Client: Which surface of the target does this antibody Fv cover?

Consultant: A lysine-rich patch of strands and loops on an HMA domain-containing protein from Bacteroidota. All structures and binding outcomes here are computed, not measured.

Client: Here are the sequences, numbered sequentially along each chain.

Target: METKTFTFKTNINCGGCIAKVTPFLDEVKGISNWNVDTENKNKILTVVSDGITESEVIDTVQKAGFKIETI

Starting design: VH: EVQLVQSGAEVKKPGESLKISCKGSGYSFTDDYIGWVRQMPGKGLEWMGYIDPDDSETRYSEKFKVQVTISADKSISTAYLQWSSLKASDTAMYYCARYYRDGPFPTELDVWGQGTLVTVSS VL: DIVMTQTPLSLSVTPGQPASISCRSSQSVQYNPNFQYLHWYLQKPGQSPQLLIYEGSNRYSGVPDRFSGSGSGTDFTLKISRVEAEDVGVYYCMQSLKETQTFGQGTKVEIK

Predicted structure:
């Protein structure tokens, strides 16, 4: 089982931002689960990977129009 | 009202140390980053770096990272810019400014201090 | 570092006439058309800089509507529809996309 968990700082600030990023992340094969903790000041994105890399997550979130960094 | 008040003008000689201050009021100081900007006489604005006063995490311009130290004391809502050994080329106006915070990221500088003139001459 | 290039570097304007300042970045300062990490500042003579436009086109609180920002990617423009005496000063663009932030070299605006 190659499941990995990645965490990132983002500017996905609120429910509206989540709605914007959702179609981009949901489209990715290899993400088994994800969430954004918007109550954390760093707006932490957690991604459970089933085959996707951190770089691919970063690219996906940037295409949705958001800033993202590895922790 | 949100304000950044900087320490007064300084006249120093080469080789002396200096620490100038920037005190924030009218907002929760640890909520937003503080940036520092240099303006040499007759020249444009140069970004020097910033600090998150909450955890003292700093970022520097490559040009300035070995020349100055940026720090903060959140208990008194104050950020600092510091030189261990001044040079004549450090003569400039120095501004502090508050960043608007977009998640963890500093973006635009929305409130500026009045500036601190530092003159370094023999 | 992202290099920000402003044109012109100096502009002399008859009161009441429009003015336009260009800012070009060496790399894109946006990930898509809706999010632009480009800001405009004015430094009036003897004063601290002040924010005019943030995120490409949004006027900061208290900024008159004769100021407008536009553009995308690497090419941005600040326009003043009718220049007034109080608009004299040096205008700077700044990018905040990268941790290492950078200003343009400035455009001095004068009244003729």
């Amino acid at each position: 089982m190659e499941t990995k968990t990645f965490t990132f700082k983002t500017n996905i600030n609120c429910g509206g931002c989540i709605a914007k990023v959702t179609p981009f992340l949901d489209e990715v094969k290899g993400i088994s689960n994800w969430n954004v903790d918007t109550e954390n000041k760093n707006k932490i994105l957690t991604v459970v990977s089933d085959g996707i890399t951190e770089s691919e997550v970063i690219d996906t979130v940037q295409k949705a129009g958001f800033k993202i960094e590895t922790i | 009202e949100v304000q950044l008040v900087q320490s007064g003008a300084e006249v120093k000689k080469p080789g002396e140390s200096l620490k100038i201050s920037c005190k924030g009021s009218g907002y929760s100081f640890t909520d937003d980053y503080i940036g520092w900007v240099r303006q040499m006489p007759g020249k444009g604005l140069e970004w020097m770096g910033y600090i998150d006063p909450d955890d003292s995490e700093t970022r520097y311009s490559e040009k300035f990272k070995v020349q100055v130290t940026i720090s903060a004391d959140k208990s008194i809502s104050t950020a600092y810019l510091q030189w261990s050994s001044l040079k004549a080329s450090d003569t400039a106006m120095y501004y502090c400014a508050r960043y608007y915070r977009d998640g963890p990221f500093p973006t635009e500088l929305d409130v500026w201090g009045q500036g601190t003139l530092v003159t370094v001459s023999s | 570092d992202i290099v920000m290039t402003q044109t012109p570097l100096s502009l002399s304007v008859t009161p009441g006439q429009p003015a336009s300042i260009s800012c070009r970045s060496s790399q894109s300062v946006q990930y898509n058309p809706n999010f632009q990490y480009l800001h405009w500042y004015l430094q009036k003579p003897g004063q601290s800089p002040q924010l005019l436009i943030y995120e490409g086109s949004n006027r900061y609180s208290g900024v008159p509507d004769r100021f407008s920002g536009s553009g995308s990617g690497t090419d941005f423009t600040l326009k003043i529809s009718r220049v007034e005496a109080e608009d004299v000063g040096v205008y700077y663009c700044m990018q905040s996309l990268k941790e290492t932030q950078t200003f343009g070299q400035g455009t001095k605006v004068e009244i003729k």

What would you anticipate from VH proline 104 to isoleucine?

Consultant: A large predicted decline. In CDR-H3, Pro104 rests against target Lys9, Thr10 and Asn42. With isoleucine, no reliable binding arrangement emerges, perhaps because the branched side chain lacks room.

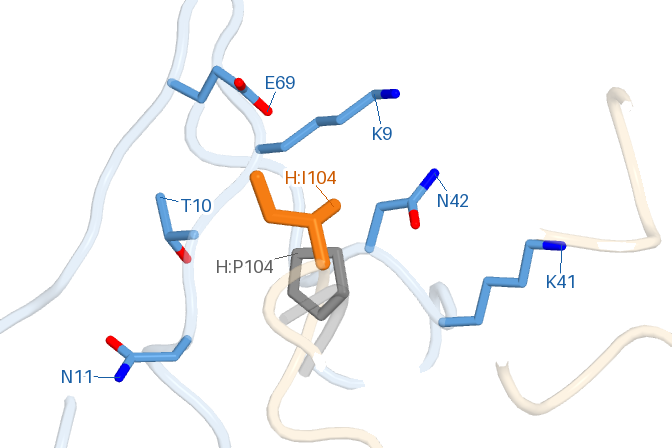
VH proline 104 to isoleucine, old side chain gray and new orange, with target residues including Lys9, Thr10 and Asn42 in blue. Here and below, any dashes link polar atoms that lie close in one sampled model; only those that persist from model to model count as bonds in the text.

Client: Up, down or flat: binding after VH phenylalanine 105 to serine plus VL tyrosine 31 to isoleucine?

Consultant: Sharply down, as modelled. VH Phe105 in CDR-H3 lies across target Lys9 to Asn11 and Lys67 to Glu69, while VL Tyr31 in CDR-L1 touches target Gln62, Gly65, Phe66 and Lys67. Without these broad rings, placement becomes uncertain. This round cannot apportion the blame.

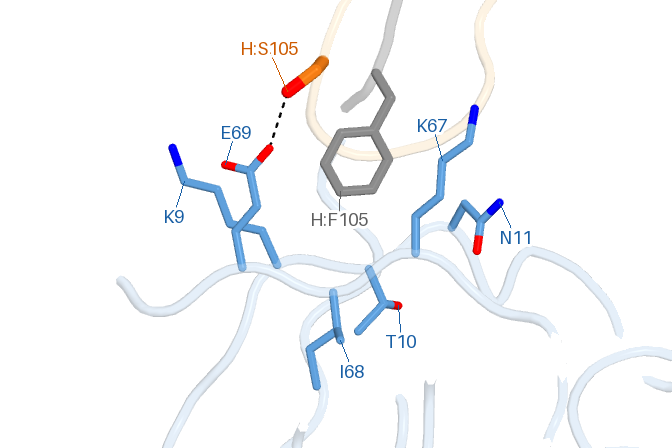
VH phenylalanine 105 to serine, near target Thr10, Lys67 and Ile68.

Client: Is VL glutamine 30 to lysine an improvement or a regression?

Consultant: A predicted improvement, and it becomes the working design. Neither residue at this CDR-L1 position steadily touches the target, so direct contacts don't explain it. Elsewhere, VH Arg101 gains contact with target Lys41 and Asn42, and VH Asp102 forms a salt bridge with target Lys67, while VL loses hydrogen bonds to target Ala64 and Lys67.

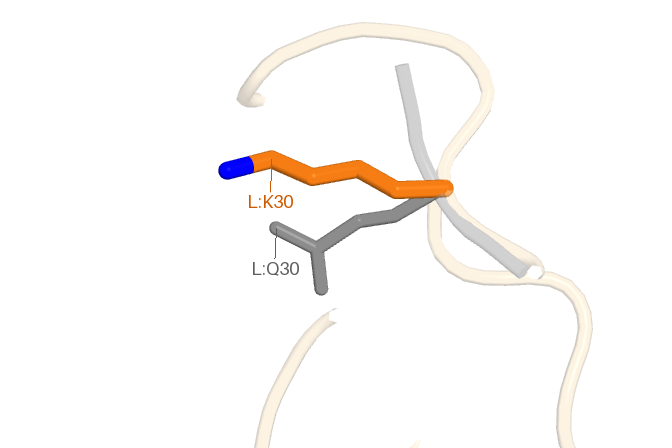
VL glutamine 30 to lysine, with the old binder overlaid on the new pose and no target residue nearby.

Client: What would you expect from VL tyrosine 37 to glutamate with VL lysine 98 to glutamate?

Consultant: Essentially no predicted change, so neither is kept. Tyr37 in CDR-L1 touches and hydrogen-bonds to target Lys67. Glutamate substitutes a salt bridge, possibly an even trade. Position 98 in CDR-L3 makes no lasting contact either way.

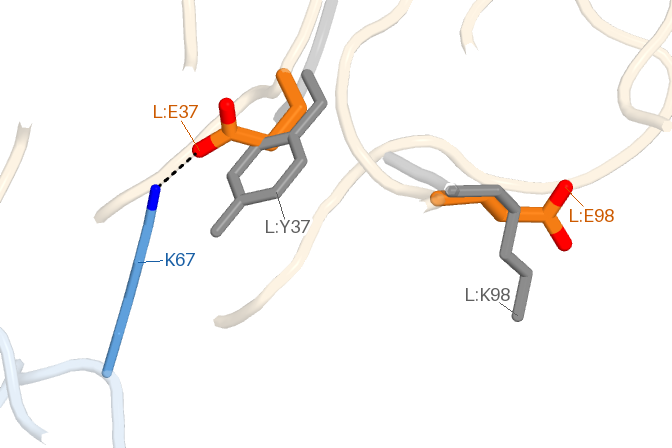
VL tyrosine 37 to glutamate and lysine 98 to glutamate, with target Lys67.

Client: Up, down or flat after VH phenylalanine 105 to serine alone?

Consultant: Far down, in the prediction. The ring covers target Thr10, Asn11 and Lys67 to Glu69, whereas serine yields no dependable complex. It is probably too small and polar to replace that packing.

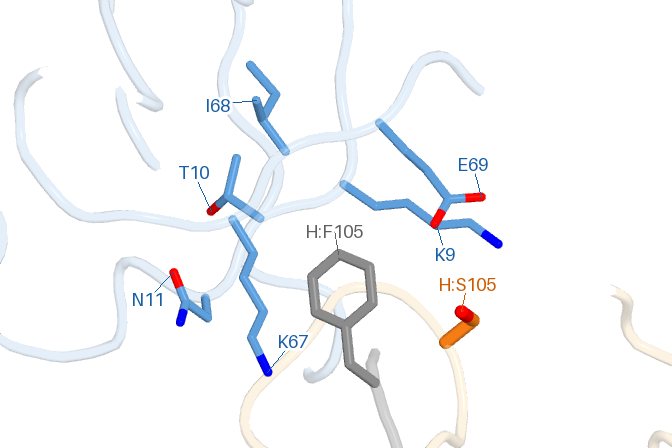
VH phenylalanine 105 to serine, beside target Thr10, Asn11 and Ile68.

Client: Does VH phenylalanine 105 to glutamate improve on the working design, or regress?

Consultant: It is predicted to regress severely. The ring's contacts give way to an uncertain placement. Although target lysines are close, a negative charge apparently cannot replace a broad, nonpolar surface.

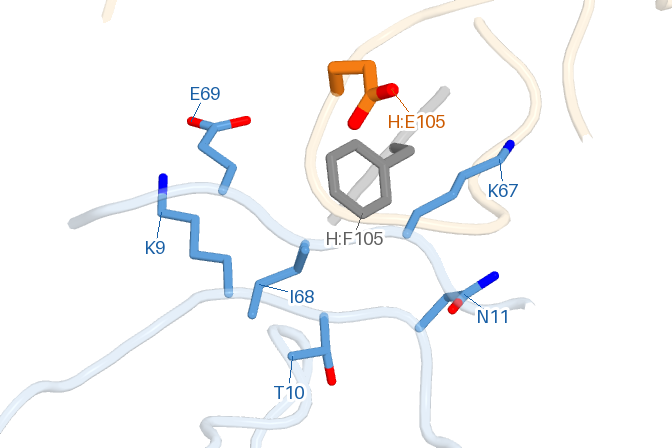
VH phenylalanine 105 to glutamate, near target Lys9, Lys67 and Glu69.

Client: What do you anticipate from VH serine 28 to threonine with VH proline 104 to alanine?

Consultant: A large predicted improvement, and both join the working design. Position 28 in CDR-H1 has no stable contact before or after. Ala104 still touches target Lys9 and Asn42 and adds a backbone-to-backbone hydrogen bond with Thr10. Alanine has the backbone NH that proline lacks, making it the likelier cause, though neither mutation is isolated. Among other shifts, VH Glu57 gains a salt bridge to target Lys9, and VH Asp102 loses its bridge to target Lys67.

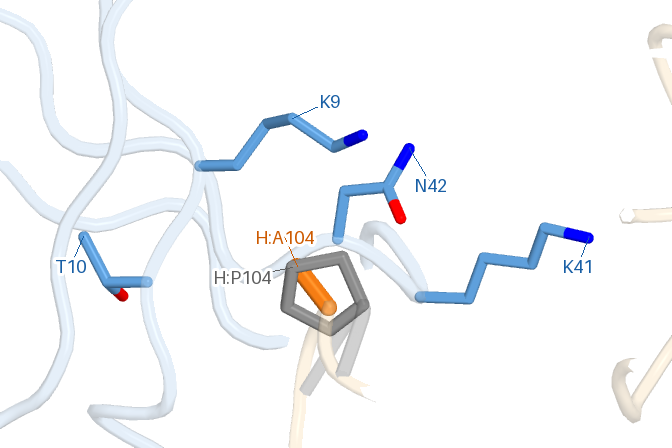
VH proline 104 to alanine, with target Lys9, Thr10 and Asn42.

Client: Up, down or flat with VH aspartate 102 to tryptophan and VL tyrosine 37 to phenylalanine?

Consultant: Computed binding falls steeply. Asp102 in CDR-H3 hydrogen-bonds to target Asn11 and Asn13, but tryptophan keeps only the packing against Asn11. VL Phe37 merely grazes target Lys67, where tyrosine rests against it. Either loss could contribute.

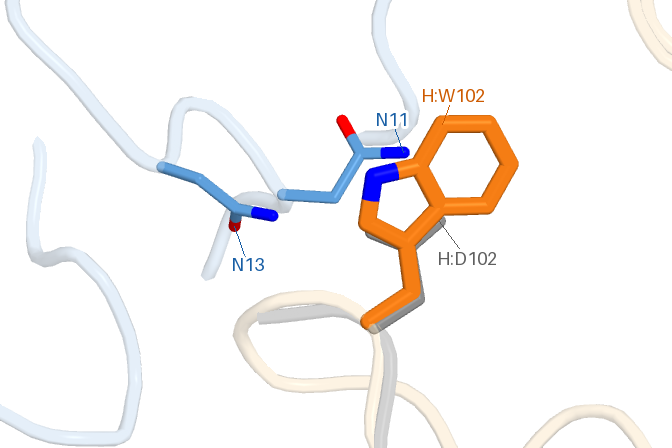
VH aspartate 102 to tryptophan, with target Asn11 and Asn13.

Client: Is VH arginine 101 to asparagine a gain or a regression?

Consultant: A large modelled regression. Arg101 in CDR-H3 lies against target Lys41, despite their like charges, and hydrogen-bonds to Asn42. Asparagine holds neither, presumably being too short. The salt bridge from VH Asp54 to target Lys41 also disappears, and new VL contacts apparently don't compensate.

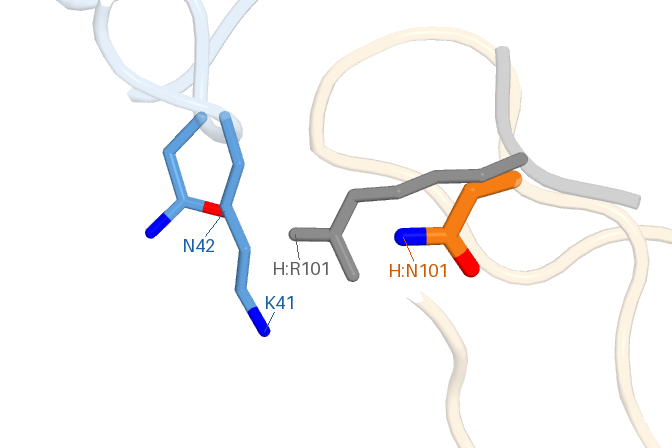
VH arginine 101 to asparagine, with target Lys41 and Asn42.

Client: What would follow from VH aspartate 52 to alanine plus VL tyrosine 37 to arginine?

Consultant: A steep decline in expected binding, with no trustworthy arrangement. Alanine cannot keep the CDR-H2 salt bridge to target Lys41, and arginine puts positive charge where tyrosine meets target Lys67. Both plausibly hurt.

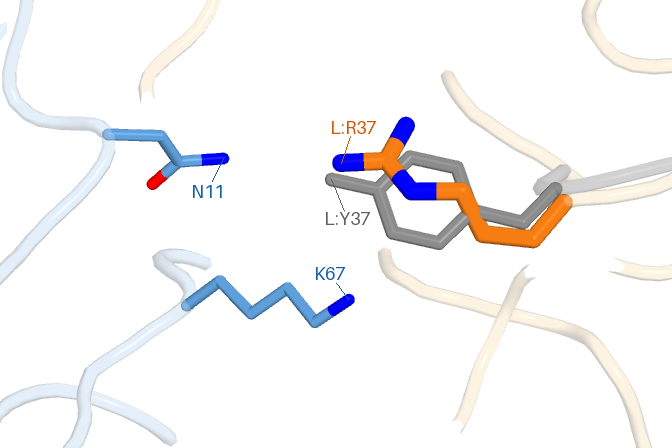
VL tyrosine 37 to arginine, overlaid on the earlier design's pose, with target Asn11 and Lys67.

Client: Up, down or flat for VH aspartate 52 to glutamine with VH alanine 104 to threonine?

Consultant: Far down by prediction, leaving the complex unresolved. Glutamine lacks the charge that pairs with target Lys41, and branched threonine may crowd alanine's spot beside target Lys9, Thr10 and Asn42. Their effects can't be separated.

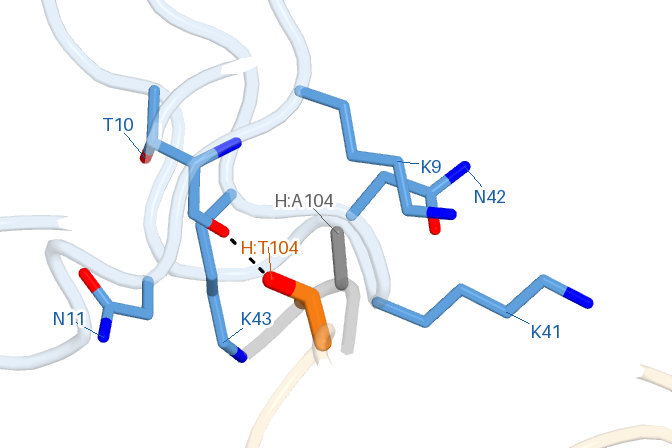
VH alanine 104 to threonine, near target Lys9, Thr10 and Asn42.

Client: Is VH glycine 103 to valine better or worse than the working design?

Consultant: Much worse, as computed. This CDR-H3 glycine's backbone hydrogen-bonds to target Asn13, while valine only brushes Asn13 and Lys41. VH Arg101 also loses its packing on target Lys41, although new hydrogen bonds reach target Lys9. The loop may need glycine's small size or flexibility.

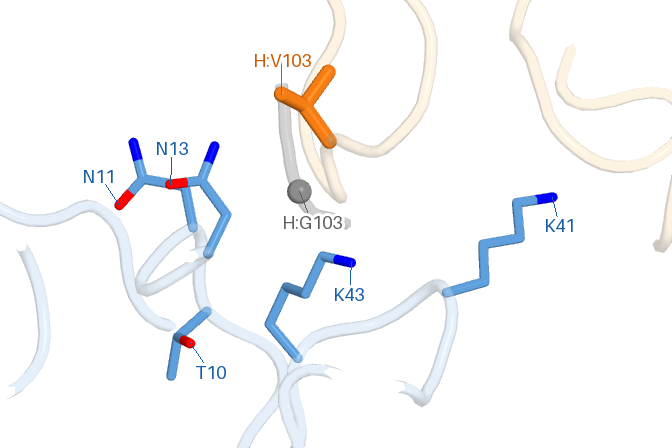
VH glycine 103 to valine, near target Asn11, Asn13 and Lys41.

Client: What would you anticipate from VH phenylalanine 105 to methionine with VL glutamate 99 to tyrosine?

Consultant: A large predicted decline. Methionine retains target Thr10 and Lys67 to Glu69 but loses Lys9 and Asn11. In CDR-L3, Tyr99 removes a like charge near target Glu69 but finds no steady contact. A flexible chain may cover this surface less well than a ring, though either mutation could be responsible.

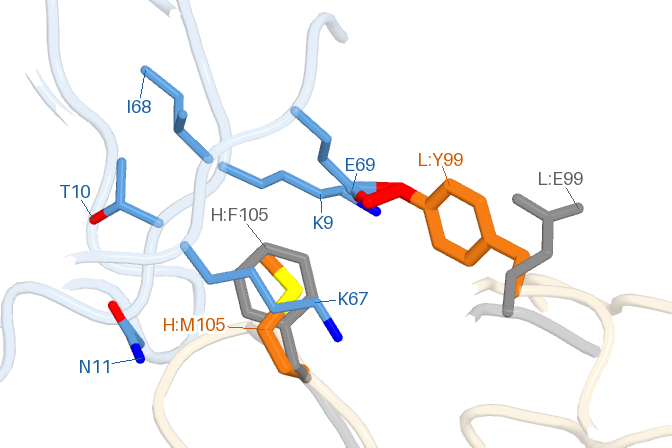
VH phenylalanine 105 to methionine and VL glutamate 99 to tyrosine, with target Lys9, Asn11 and Glu69.

Client: Up, down or flat after VH alanine 104 to glutamate and VL asparagine 32 to leucine?

Consultant: Modelled binding drops heavily, and no convincing placement remains. Glutamate may be too large where alanine bonds to the backbone of target Thr10. In CDR-L1, leucine's side chain cannot reproduce asparagine's hydrogen bond to the backbone of target Gly65. Either might account for it.

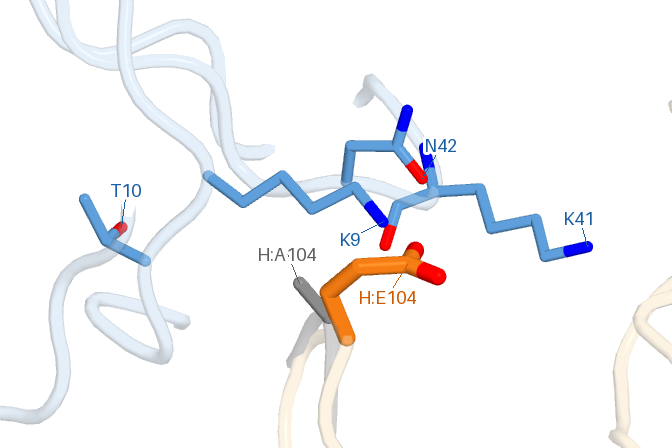
VH alanine 104 to glutamate, with target Lys9, Thr10 and Asn42.

Client: Is VL tyrosine 60 to alanine an improvement or a regression?

Consultant: Neither; it is predicted to perform on par and isn't kept. That fits a CDR-L2 position with no persistent target contact in either form.

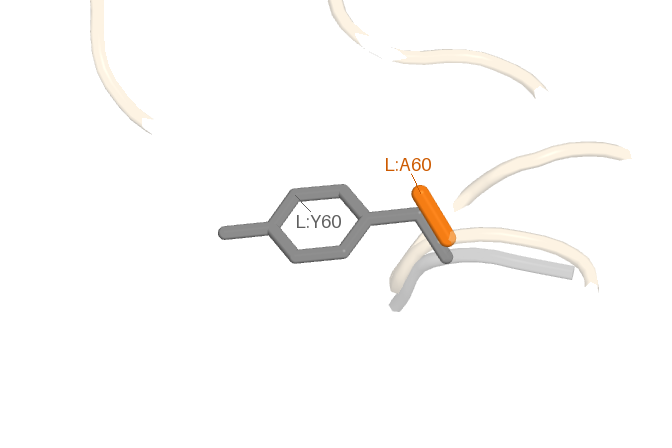
VL tyrosine 60 to alanine, with no target residue close enough to show.

Client: Which design is best overall?

Consultant: The one carrying VL glutamine 30 to lysine, VH serine 28 to threonine and VH proline 104 to alanine. Its predicted binding is far better than the start's, and its interface is confidently modelled.

Final design: VH: EVQLVQSGAEVKKPGESLKISCKGSGYTFTDDYIGWVRQMPGKGLEWMGYIDPDDSETRYSEKFKVQVTISADKSISTAYLQWSSLKASDTAMYYCARYYRDGAFPTELDVWGQGTLVTVSS VL: DIVMTQTPLSLSVTPGQPASISCRSSQSVKYNPNFQYLHWYLQKPGQSPQLLIYEGSNRYSGVPDRFSGSGSGTDFTLKISRVEAEDVGVYYCMQSLKETQTFGQGTKVEIK

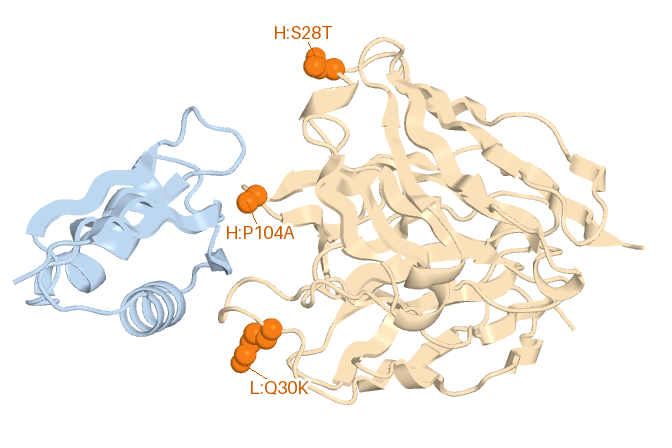
The final complex, target pale blue and binder pale orange, with side chains that differ from the start as orange spheres.

Client: So what does this target want from a binder?

Consultant: The predictions favor a close-fitting CDR-H3. In VH, that means long Arg101 reaching target Lys41 and Asn42, polar Asp102 bonding to target Asn11 and Asn13, and Gly103 beside it. Small Ala104 offers its backbone to target Thr10, and aromatic Phe105 spans the strands.

Around that core, the favored design pairs acidic VH Asp52 and Asp54 with target Lys41, and VH Glu57 with target Lys9. VL Tyr31, Asn32 and Tyr37 add packing and hydrogen bonds around target Gly65 and Lys67, though none of these supporting positions is changed alone. VL Lys30 is favored without steady contact.

The predictions argue against bulkier side chains at VH 103 or 104, shortening VH Arg101, or giving up the ring at VH 105. Less certainly, they also argue against removing the acids at VH 52 and 102.